Mutational analysis of an antibody Fv designed against a bacterial DUF2004 protein

The target was a bacterial DUF2004 domain-containing protein: MNYLLNKEDFILYESKYVSTYEFDDENINVTIYKDDFTQEEIDFINKLINLYEKNLPKIALACVNSDTFKYCFPEETVESIIPKLGKPIFRRMRNTTLLIYTEHTIDNDHILDIEFEGLYEDIFDVGIDG

The starting Fv, numbered sequentially along each of its heavy and light chains, was: VH: EVQLVQSGAEVKKPGESLKISCKGSGYDFTRSFIGWVRQMPGKGLEWMGYIFPKKLKTRYSEKFKVQVTISADKSISTAYLQWSSLKASDTAMYYCARDDLLIYPGQVFDVWGQGTLVTVSS VL: DIVMTQTPLSLSVTPGQPASISCRSSQSLLSYSGFNLLHWYLQKPGQSPQLLIYEGTYRFSGVPDRFSGSGSGTDFTLKISRVEAEDVGVYYCMQSVELPLTFGQGTKVEIK

Folding the sequences together gives this model.
């Protein structure tokens, strides 16, 4: 997958620049805080998007090993959740990234979010419904 | 213009059912959460729950979980709050409010409905 | 549940004078990346609540610049630099760190 979002693909709304990008009939949504809106940040988010599918197993493993999943979804496995996740919103949070899964089919009640540093290097939080 | 328009005031008796509505316009209804907030007479604000209309995912405050049902019909951009059996203690103002998930970090209500006053008395 | 505590609960202000409202939370509202998940609303008499400040410090579109938010972690302040007659109403803080979402009790601001 090769994404290339440019500055002109973002629209300023309140505190954030927002872009919506369609991939395989799914929308990928990206937000960057206006105070952090630079070419460097855009280049970084492009890397995140292009590395997303390669990192799905790492994301799924972080989910399965989390206290959240052990409590809420103890029967899910890496293999079972990958097809259920759907595409997230990519939200840049200064030095971290938040992935917000509103489209997952793991259950009908929860929104799933995942926070990490770097290019999927340190997945340190797996939560439900912030 | 982004708007949430709620159904009109209701006067009911204990034990009756009720379904009040919140119709969104001027934005993509499916991209935003719709939250429901109760305000009892002379009191503050209480979050009741929300719905995400695109996938019909709902969450409830434990206080309200068995008392109300939150639903939506995305074909008409409308969310609902429903009681199967009203009590006098349900007398309150009920607001719907939206959170644009793409803009806010989670559950920040930037647009509010005008409110629906529900009065339950014998 | 996160408990939100506002002080004062009532405030009478001479027109043109500043006002300050405190909101304290029972636990930190600071995200890992340094964003505060604390928001301020105003409910004018007979009206719905309206968003004033989100994420601790960002002023919502159309909100006058006499309103400002500050603070971090567990202690937050809303300031009105010069109170006007249209600013009367009840001010609420709200946290969005975890469900259930919780509001402060409200601070009623009146003109004397």
């Amino acid at each position: 997958m090769n994404y290339l979002l440019n500055k002109e693909d973002f629209i300023l709304y309140e505190s954030k620049y927002v872009s919506t990008y369609e991939f395989d009939d799914e929308n990928i949504n990206v937000t960057i805080y206006k105070d952090d809106f630079t070419q460097e940040e855009i280049d970084f988010i492009n890397k995140l998007i292009n590395l997303y599918e390669k990192n799905l197993p790492k994301i799924a493993l972080a989910c399965v090993n989390s206290d959240t999943f052990k409590y809420c979804f103890p029967e899910e496995t890496v293999e079972s959740i990958i097809p259920k996740l759907g595409k997230p919103i990519f939200r840049r949070m200064r030095n971290t990234t938040l992935l917000i899964y509103t489209e997952h089919t793991i259950d009908n009640d929860h929104i799933l979010d995942i926070e990490f540093e770097g290019l999927y290097e340190d997945i340190f939080d797996v939560g439900i419904d912030g | 213009e982004v708007q949430l328009v709620q159904s009109g005031a209701e006067v009911k008796k204990p034990g009756e059912s009720l379904k009040i509505s919140c119709k969104g316009s001027g934005y993509d209804f499916t991209r935003s959460f719709i939250g429901w907030v109760r305000q009892m007479p002379g009191k503050g604000l209480e979050w009741m729950g929300y719905i995400f209309p695109k996938k019909l995912k709902t969450r409830y405050s434990e206080k309200f979980k068995v008392q109300v049902t939150i639903s939506a019909d995305k074909s008409i951009s409308t969310a609902y709050l429903q009681w199967s059996s009203l009590k006098a203690s349900d007398t309150a103002m009920y607001y719907c409010a939206r959170d644009d998930l793409l803009i806010y970090p989670g559950q920040v209500f930037d647009v509010w409905g005008q409110g629906t006053l529900v009065t339950v008395s014998s | 549940d996160i408990v939100m505590t506002q002080t004062p609960l009532s405030l009478s202000v001479t027109p043109g004078q500043p006002a300050s409202i405190s909101c304290r939370s029972s636990q930190s509202l600071l995200s890992y990346s340094g964003f505060n998940l604390l928001h301020w609303y105003l409910q004018k008499p007979g009206q719905s609540p309206q968003l004033l400040i989100y994420e601790g410090t960002y002023r919502f579109s159309g909100v006058p610049d006499r309103f400002s938010g500050s603070g971090s972690g567990t202690d937050f302040t809303l300031k009105i630099s010069r109170v006007e007659a249209e600013d009367v109403g009840v001010y609420y803080c709200m946290q969005s760190v975890e469900l259930p979402l919780t509001f402060g009790q409200g601070t009623k601001v009146e003109i004397k």

All structures and outcomes here are computational predictions, and none comes from an assay.

For the first design, heavy Arg59 to Thr with light Ser33 to Trp, predicted binding got far worse than for the starting Fv. Heavy Arg59, in CDR-H2, had formed a salt bridge with target Asp129, while light Ser33, in CDR-L1, had lain against target Met93 and hydrogen bonded to target Thr96. The mutant could not be placed reliably on the target. Lost charge pairing or crowding by the indole could have been responsible, and the two were not separated.

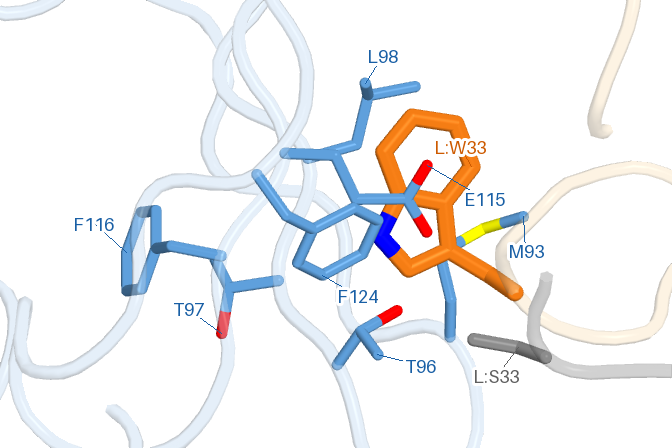
Light Ser33 to Trp is overlaid on the earlier pose, with the old side chain in gray, the new one in orange and target residues, including Met93, Thr96 and Glu115, in blue. These views use one predicted model apiece and draw its polar contacts as dashes; the text counts only contacts that most of the models share.

Light Tyr58 to Lys greatly weakened the predicted interaction. This CDR-L2 tyrosine had rested against target Ser15 and Tyr33, and no dependable binding mode emerged for the lysine design. A flexible, charged chain was probably a poor substitute for a flat ring beside the target's own tyrosine.

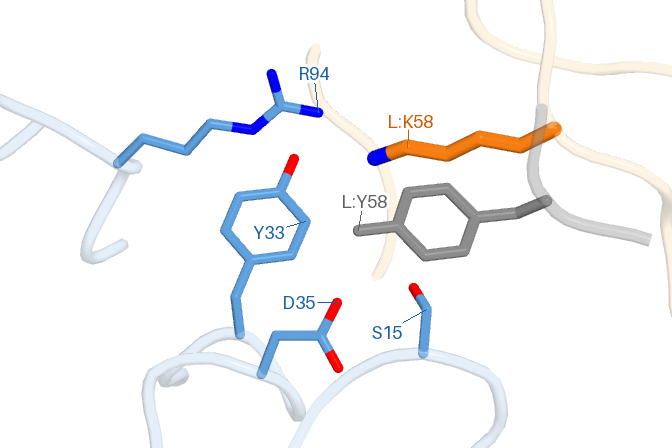
Light Tyr58 to Lys is shown with target Ser15, Tyr33, Asp35 and Arg94.

Heavy Ile103 to Gln with light Tyr32 to Val made for a far worse predicted binder. The CDR-H3 isoleucine had contacted target Tyr13 and Glu14, with a backbone hydrogen bond to target Lys16. The CDR-L1 tyrosine had covered target Thr96 and Phe124 and hydrogen bonded to target Glu117. Glutamine is more polar than isoleucine, and valine lacks both ring and hydroxyl, but the new complex was uncertain and neither mutation could be singled out.

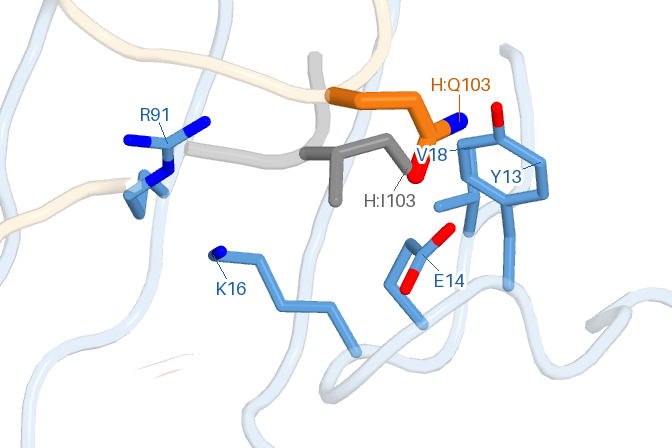
Heavy Ile103 to Gln is shown with target Tyr13, Glu14 and Lys16.

With light Phe35 to Pro, computed binding came out much weaker than for the running best, which was still the starting Fv. The CDR-L1 phenylalanine had nestled among target Tyr33, Met93 and Arg94. The mutant's contacts could not be established, but proline would be expected to leave that space unfilled and might also distort the loop, where neighboring light Gly34 made a backbone hydrogen bond to target Arg94.

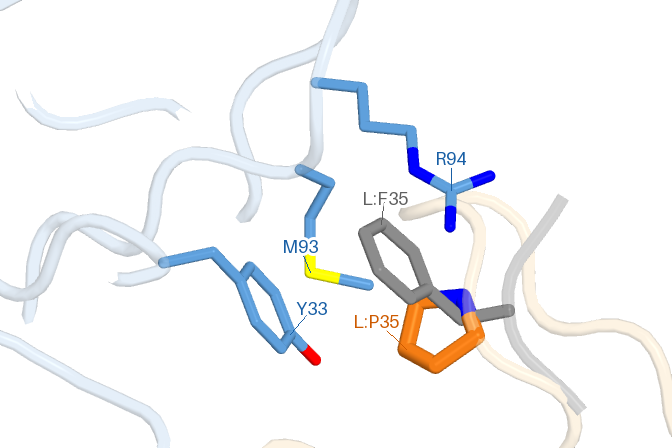
Light Phe35 to Pro is overlaid on the earlier pose beside target Tyr33, Met93 and Arg94.

Heavy Lys54 to Leu was evaluated together with heavy Phe109 to Tyr, and the prediction was favorable. In CDR-H2, the leucine gave up the lysine's salt bridge with target Glu103 but stayed against that residue and also reached target Thr102. Heavy Lys55 likewise left target Glu103 and hydrogen bonded to the backbone of target His104, while heavy Arg31 took over the salt bridge and heavy Phe52 gained contact with target Ile111.

This suggested that the region gained nonpolar packing while the glutamate kept a charged partner. Heavy position 109, in CDR-H3, had no persistent target contact with either side chain, but an indirect effect remained possible, so the credit belonged to the pair. The design became the running best.

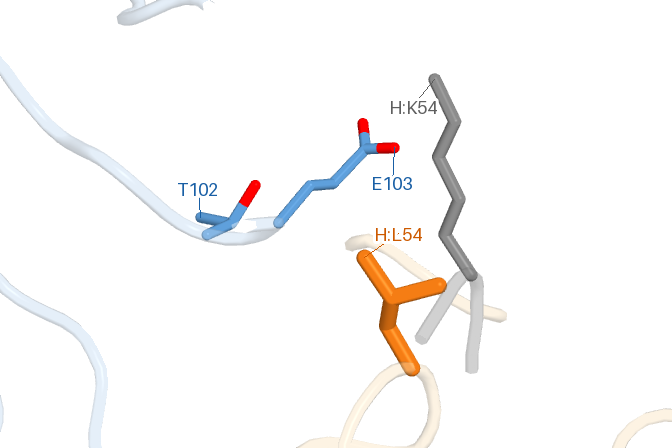
Heavy Lys54 to Leu is shown with target Thr102 and Glu103.

When heavy Lys57 to Ala was added, predicted binding got far better. In the running best, this CDR-H2 lysine had lain against target Asp109 and formed a salt bridge with target Asp129. Alanine only grazed target Asp109 and His110, and heavy Leu54 lost its contact with target Glu103, so the contacts did not explain the gain. Possibly the lysine cost more to immobilize and strip of water than its salt bridge returned. The mutation was carried forward in the new running best.

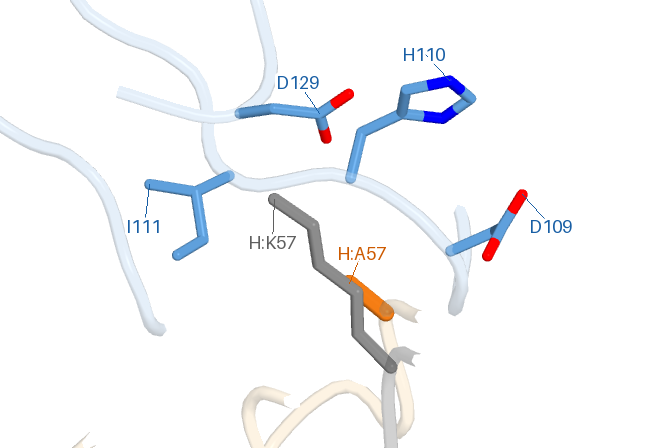
Heavy Lys57 to Ala is shown with target Asp109, His110, Ile111 and Asp129.

Heavy Arg31 to Asn with light Phe60 to Leu sharply weakened the modelled interaction. The CDR-H1 arginine had supplied the salt bridge to target Glu103, and the CDR-L2 phenylalanine had leaned on target Glu14. No trustworthy complex was obtained. The design removed a charge and an aromatic ring at once, and by itself could not show which loss mattered.

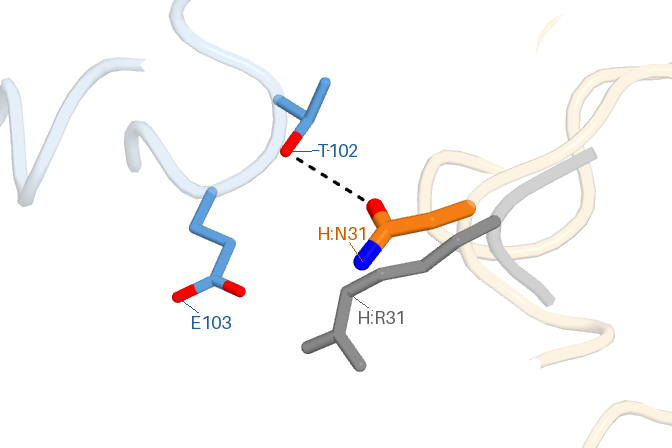
Heavy Arg31 to Asn is shown with target Thr102 and Glu103.

Against the target, heavy Lys55 to His with heavy Tyr104 to Glu made for a much worse predicted binder. The lysine had hydrogen bonded to the backbone of target His104 and Asp107 and touched target Asn108. The CDR-H3 tyrosine had bonded to target Arg91 through its own backbone. The new arrangement was unresolved, but histidine may have lacked the necessary reach, or glutamate may have unsettled CDR-H3.

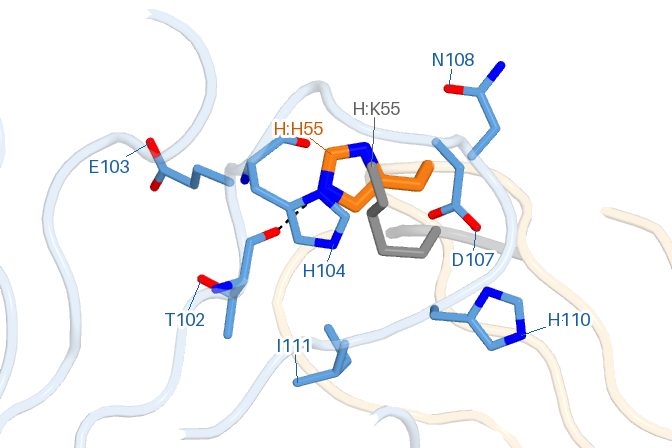
Heavy Lys55 to His is shown with target His104, Asp107 and Asn108.

With heavy Lys55 to Gln alone, predicted binding came out far weaker than for the running best. Again the Fv found no convincing placement, but here the loss traced to a single position. Glutamine can donate hydrogen bonds, yet it is shorter than lysine and neutral. The backbone carbonyls of target His104 and Asp107 therefore appeared to favor a long, positively charged donor.

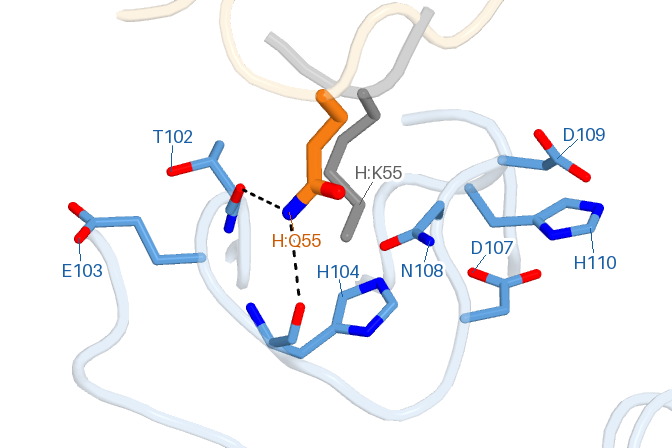
Heavy Lys55 to Gln is shown beside target His104, Asp107 and Asn108.

Heavy Ile103 to Arg was evaluated next, and the prediction was strongly unfavorable. Isoleucine had fitted against target Tyr13, Glu14 and Lys16, whereas arginine retained that packing only with Tyr13. Its backbone still bonded to target Lys16 and added a bond to target Ser15. Among shifts elsewhere, heavy Arg59 lost the salt bridge and hydrogen bond it now made with target Asp109. The site seemed to prefer a compact hydrophobic side chain, consistent with the earlier design containing glutamine there.

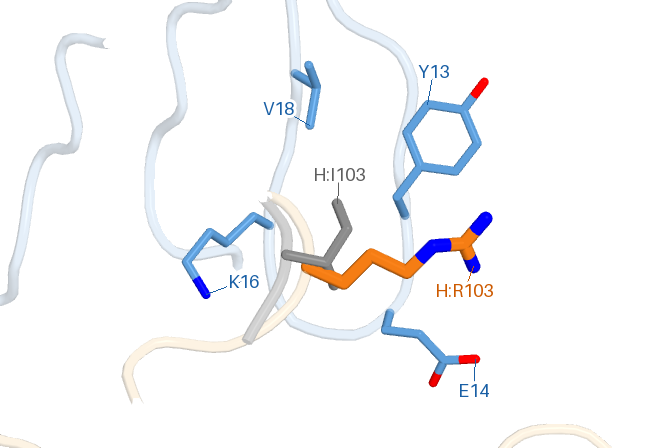
Heavy Ile103 to Arg is shown with target Tyr13, Glu14, Lys16 and Val18.

In the case of heavy Phe52 to Gln, computed binding got much worse. The CDR-H2 ring had spanned target Thr102 and Ile111, while glutamine reached only Ile111. The salt bridges from heavy Arg31 to target Glu103 and from heavy Arg59 to target Asp109 also disappeared. The ring probably both covered a nonpolar patch and helped hold the surrounding charges in register.

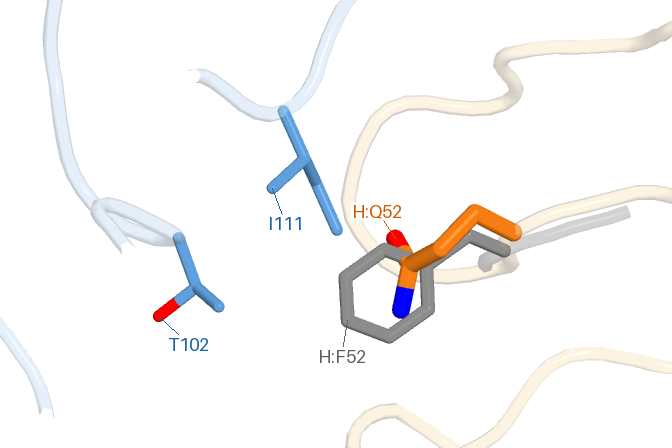
Heavy Phe52 to Gln is shown with target Thr102 and Ile111.

Heavy Arg31 to Asn on its own greatly weakened the predicted interaction. The short, neutral asparagine lost the salt bridge to target Glu103 and found no lasting contact in its place. Heavy Arg59 also lost its salt bridge, and heavy Leu102 lost contacts with target Thr31 and Arg91. The charge pair thus appeared to anchor this side of the interface. This mutation could account for the earlier loss alongside light Phe60 to Leu, whose own effect remained unknown.

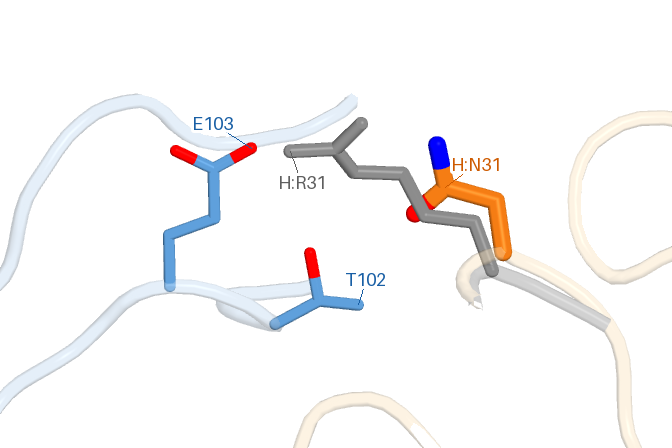
Heavy Arg31 to Asn is shown beside target Thr102 and Glu103.

Light Tyr54 to Thr made for a far worse predicted binder. Although a framework residue, the tyrosine had hydrogen bonded to target Glu14 and the backbone of target Ser15 while resting on that serine. Threonine kept no stable contact, presumably because its hydroxyl sits too close to the main chain. Heavy Ile103 also lost its backbone bond to target Lys16, and new contacts elsewhere did not compensate.

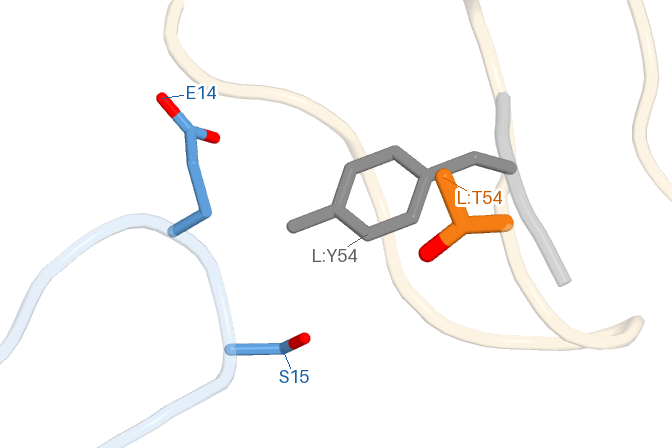
Light Tyr54 to Thr is shown with target Glu14 and Ser15.

With light Glu55 to Asp, modelled binding came out weaker than for the running best. The CDR-L2 glutamate had lain against target Tyr33 and hydrogen bonded to it, but aspartate scarcely reached the ring. Light Tyr58 also lost contact with target Tyr33, although it gained a hydrogen bond to target Arg94. Because the charge was unchanged, side-chain length was the likely cause.

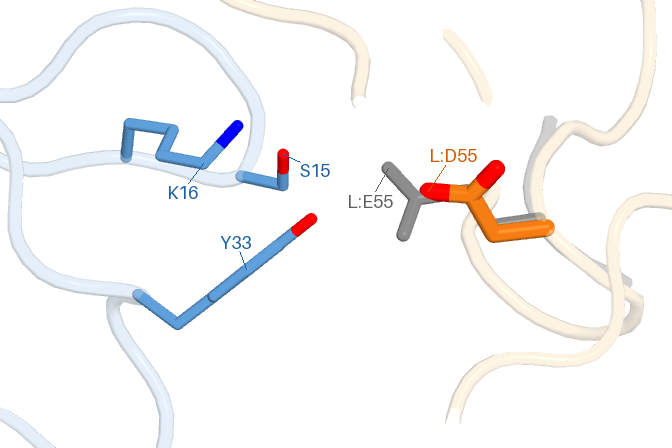
Light Glu55 to Asp is shown with target Ser15, Lys16 and Tyr33.

Light Ser33 to Leu was evaluated, and the predicted effect was strongly unfavorable. In the running best, the serine had touched target Met93 and hydrogen bonded to target Thr96 and Glu115. The leucine design had no well-defined position on the target. Like the tryptophan tried earlier, leucine adds bulk and removes the hydroxyl, suggesting that this site suited a small polar residue.

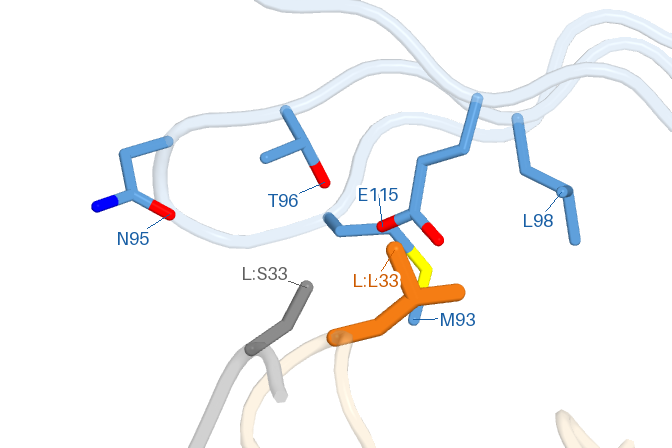
Light Ser33 to Leu is overlaid on the earlier pose beside target Met93, Thr96 and Glu115.

For heavy Pro105 to Gln, predicted binding got better. The CDR-H3 proline had only brushed target Tyr33 and Arg91, whereas glutamine hydrogen bonded to target Tyr33 and lay against target Met93. The longer polar side chain apparently filled underused space, outweighing the loss of the contact between heavy Lys55 and target Asn108 and of a backbone bond from heavy Leu102 to target Arg91. The mutation was kept.

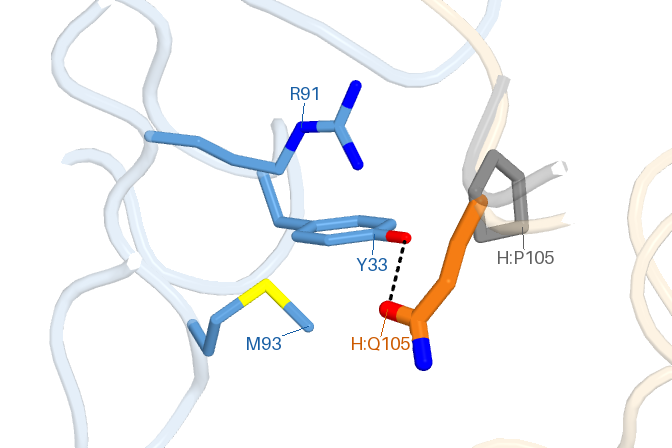
Heavy Pro105 to Gln is shown with target Tyr33, Arg91 and Met93.

This design was the best overall, with a confidently modelled interface and far better predicted binding than the starting Fv. It carried heavy Lys54 to Leu, Lys57 to Ala, Pro105 to Gln and Phe109 to Tyr, with the light chain unchanged.

Its sequence was: VH: EVQLVQSGAEVKKPGESLKISCKGSGYDFTRSFIGWVRQMPGKGLEWMGYIFPLKLATRYSEKFKVQVTISADKSISTAYLQWSSLKASDTAMYYCARDDLLIYQGQVYDVWGQGTLVTVSS VL: DIVMTQTPLSLSVTPGQPASISCRSSQSLLSYSGFNLLHWYLQKPGQSPQLLIYEGTYRFSGVPDRFSGSGSGTDFTLKISRVEAEDVGVYYCMQSVELPLTFGQGTKVEIK

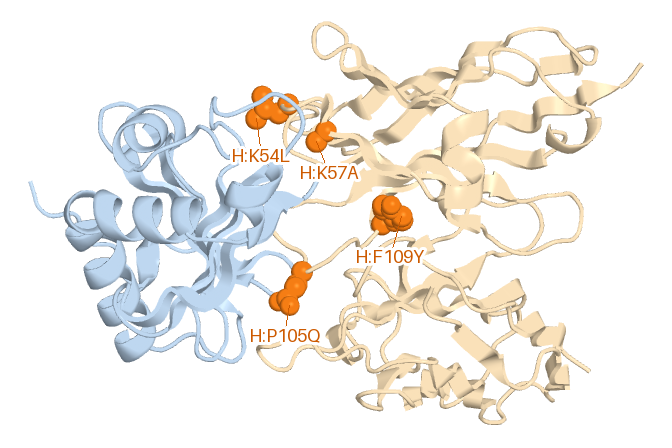
The final complex is shown with the target in pale blue, the Fv in pale orange and the side chains that differ from the start as orange spheres.

Along the target stretch from Thr102 to Ile111, the predictions favored aromatic packing from heavy Phe52 flanked by long positive side chains: heavy Arg31 for target Glu103 and heavy Lys55 for the loop backbone. Heavy Arg59 paired with target Asp109, although it was never mutated alone. Positive charge was not favored everywhere, since alanine was preferred at heavy position 57, as was leucine at heavy position 54 when accompanied by heavy Tyr109.

Near target Tyr13 to Lys16, the predictions favored hydrophobic heavy Ile103 and the far-reaching hydroxyl of light Tyr54. Around target Tyr33 and Met93, they favored the rings of light Phe35 and Tyr58, hydrogen-bonding partners as long as light Glu55 and heavy Gln105, and small, polar light Ser33. The changes to avoid, by these predictions, were replacing those interface rings, shortening light Glu55, neutralizing heavy Arg31 or Lys55, placing a charge at heavy position 103 and adding bulk at light position 33.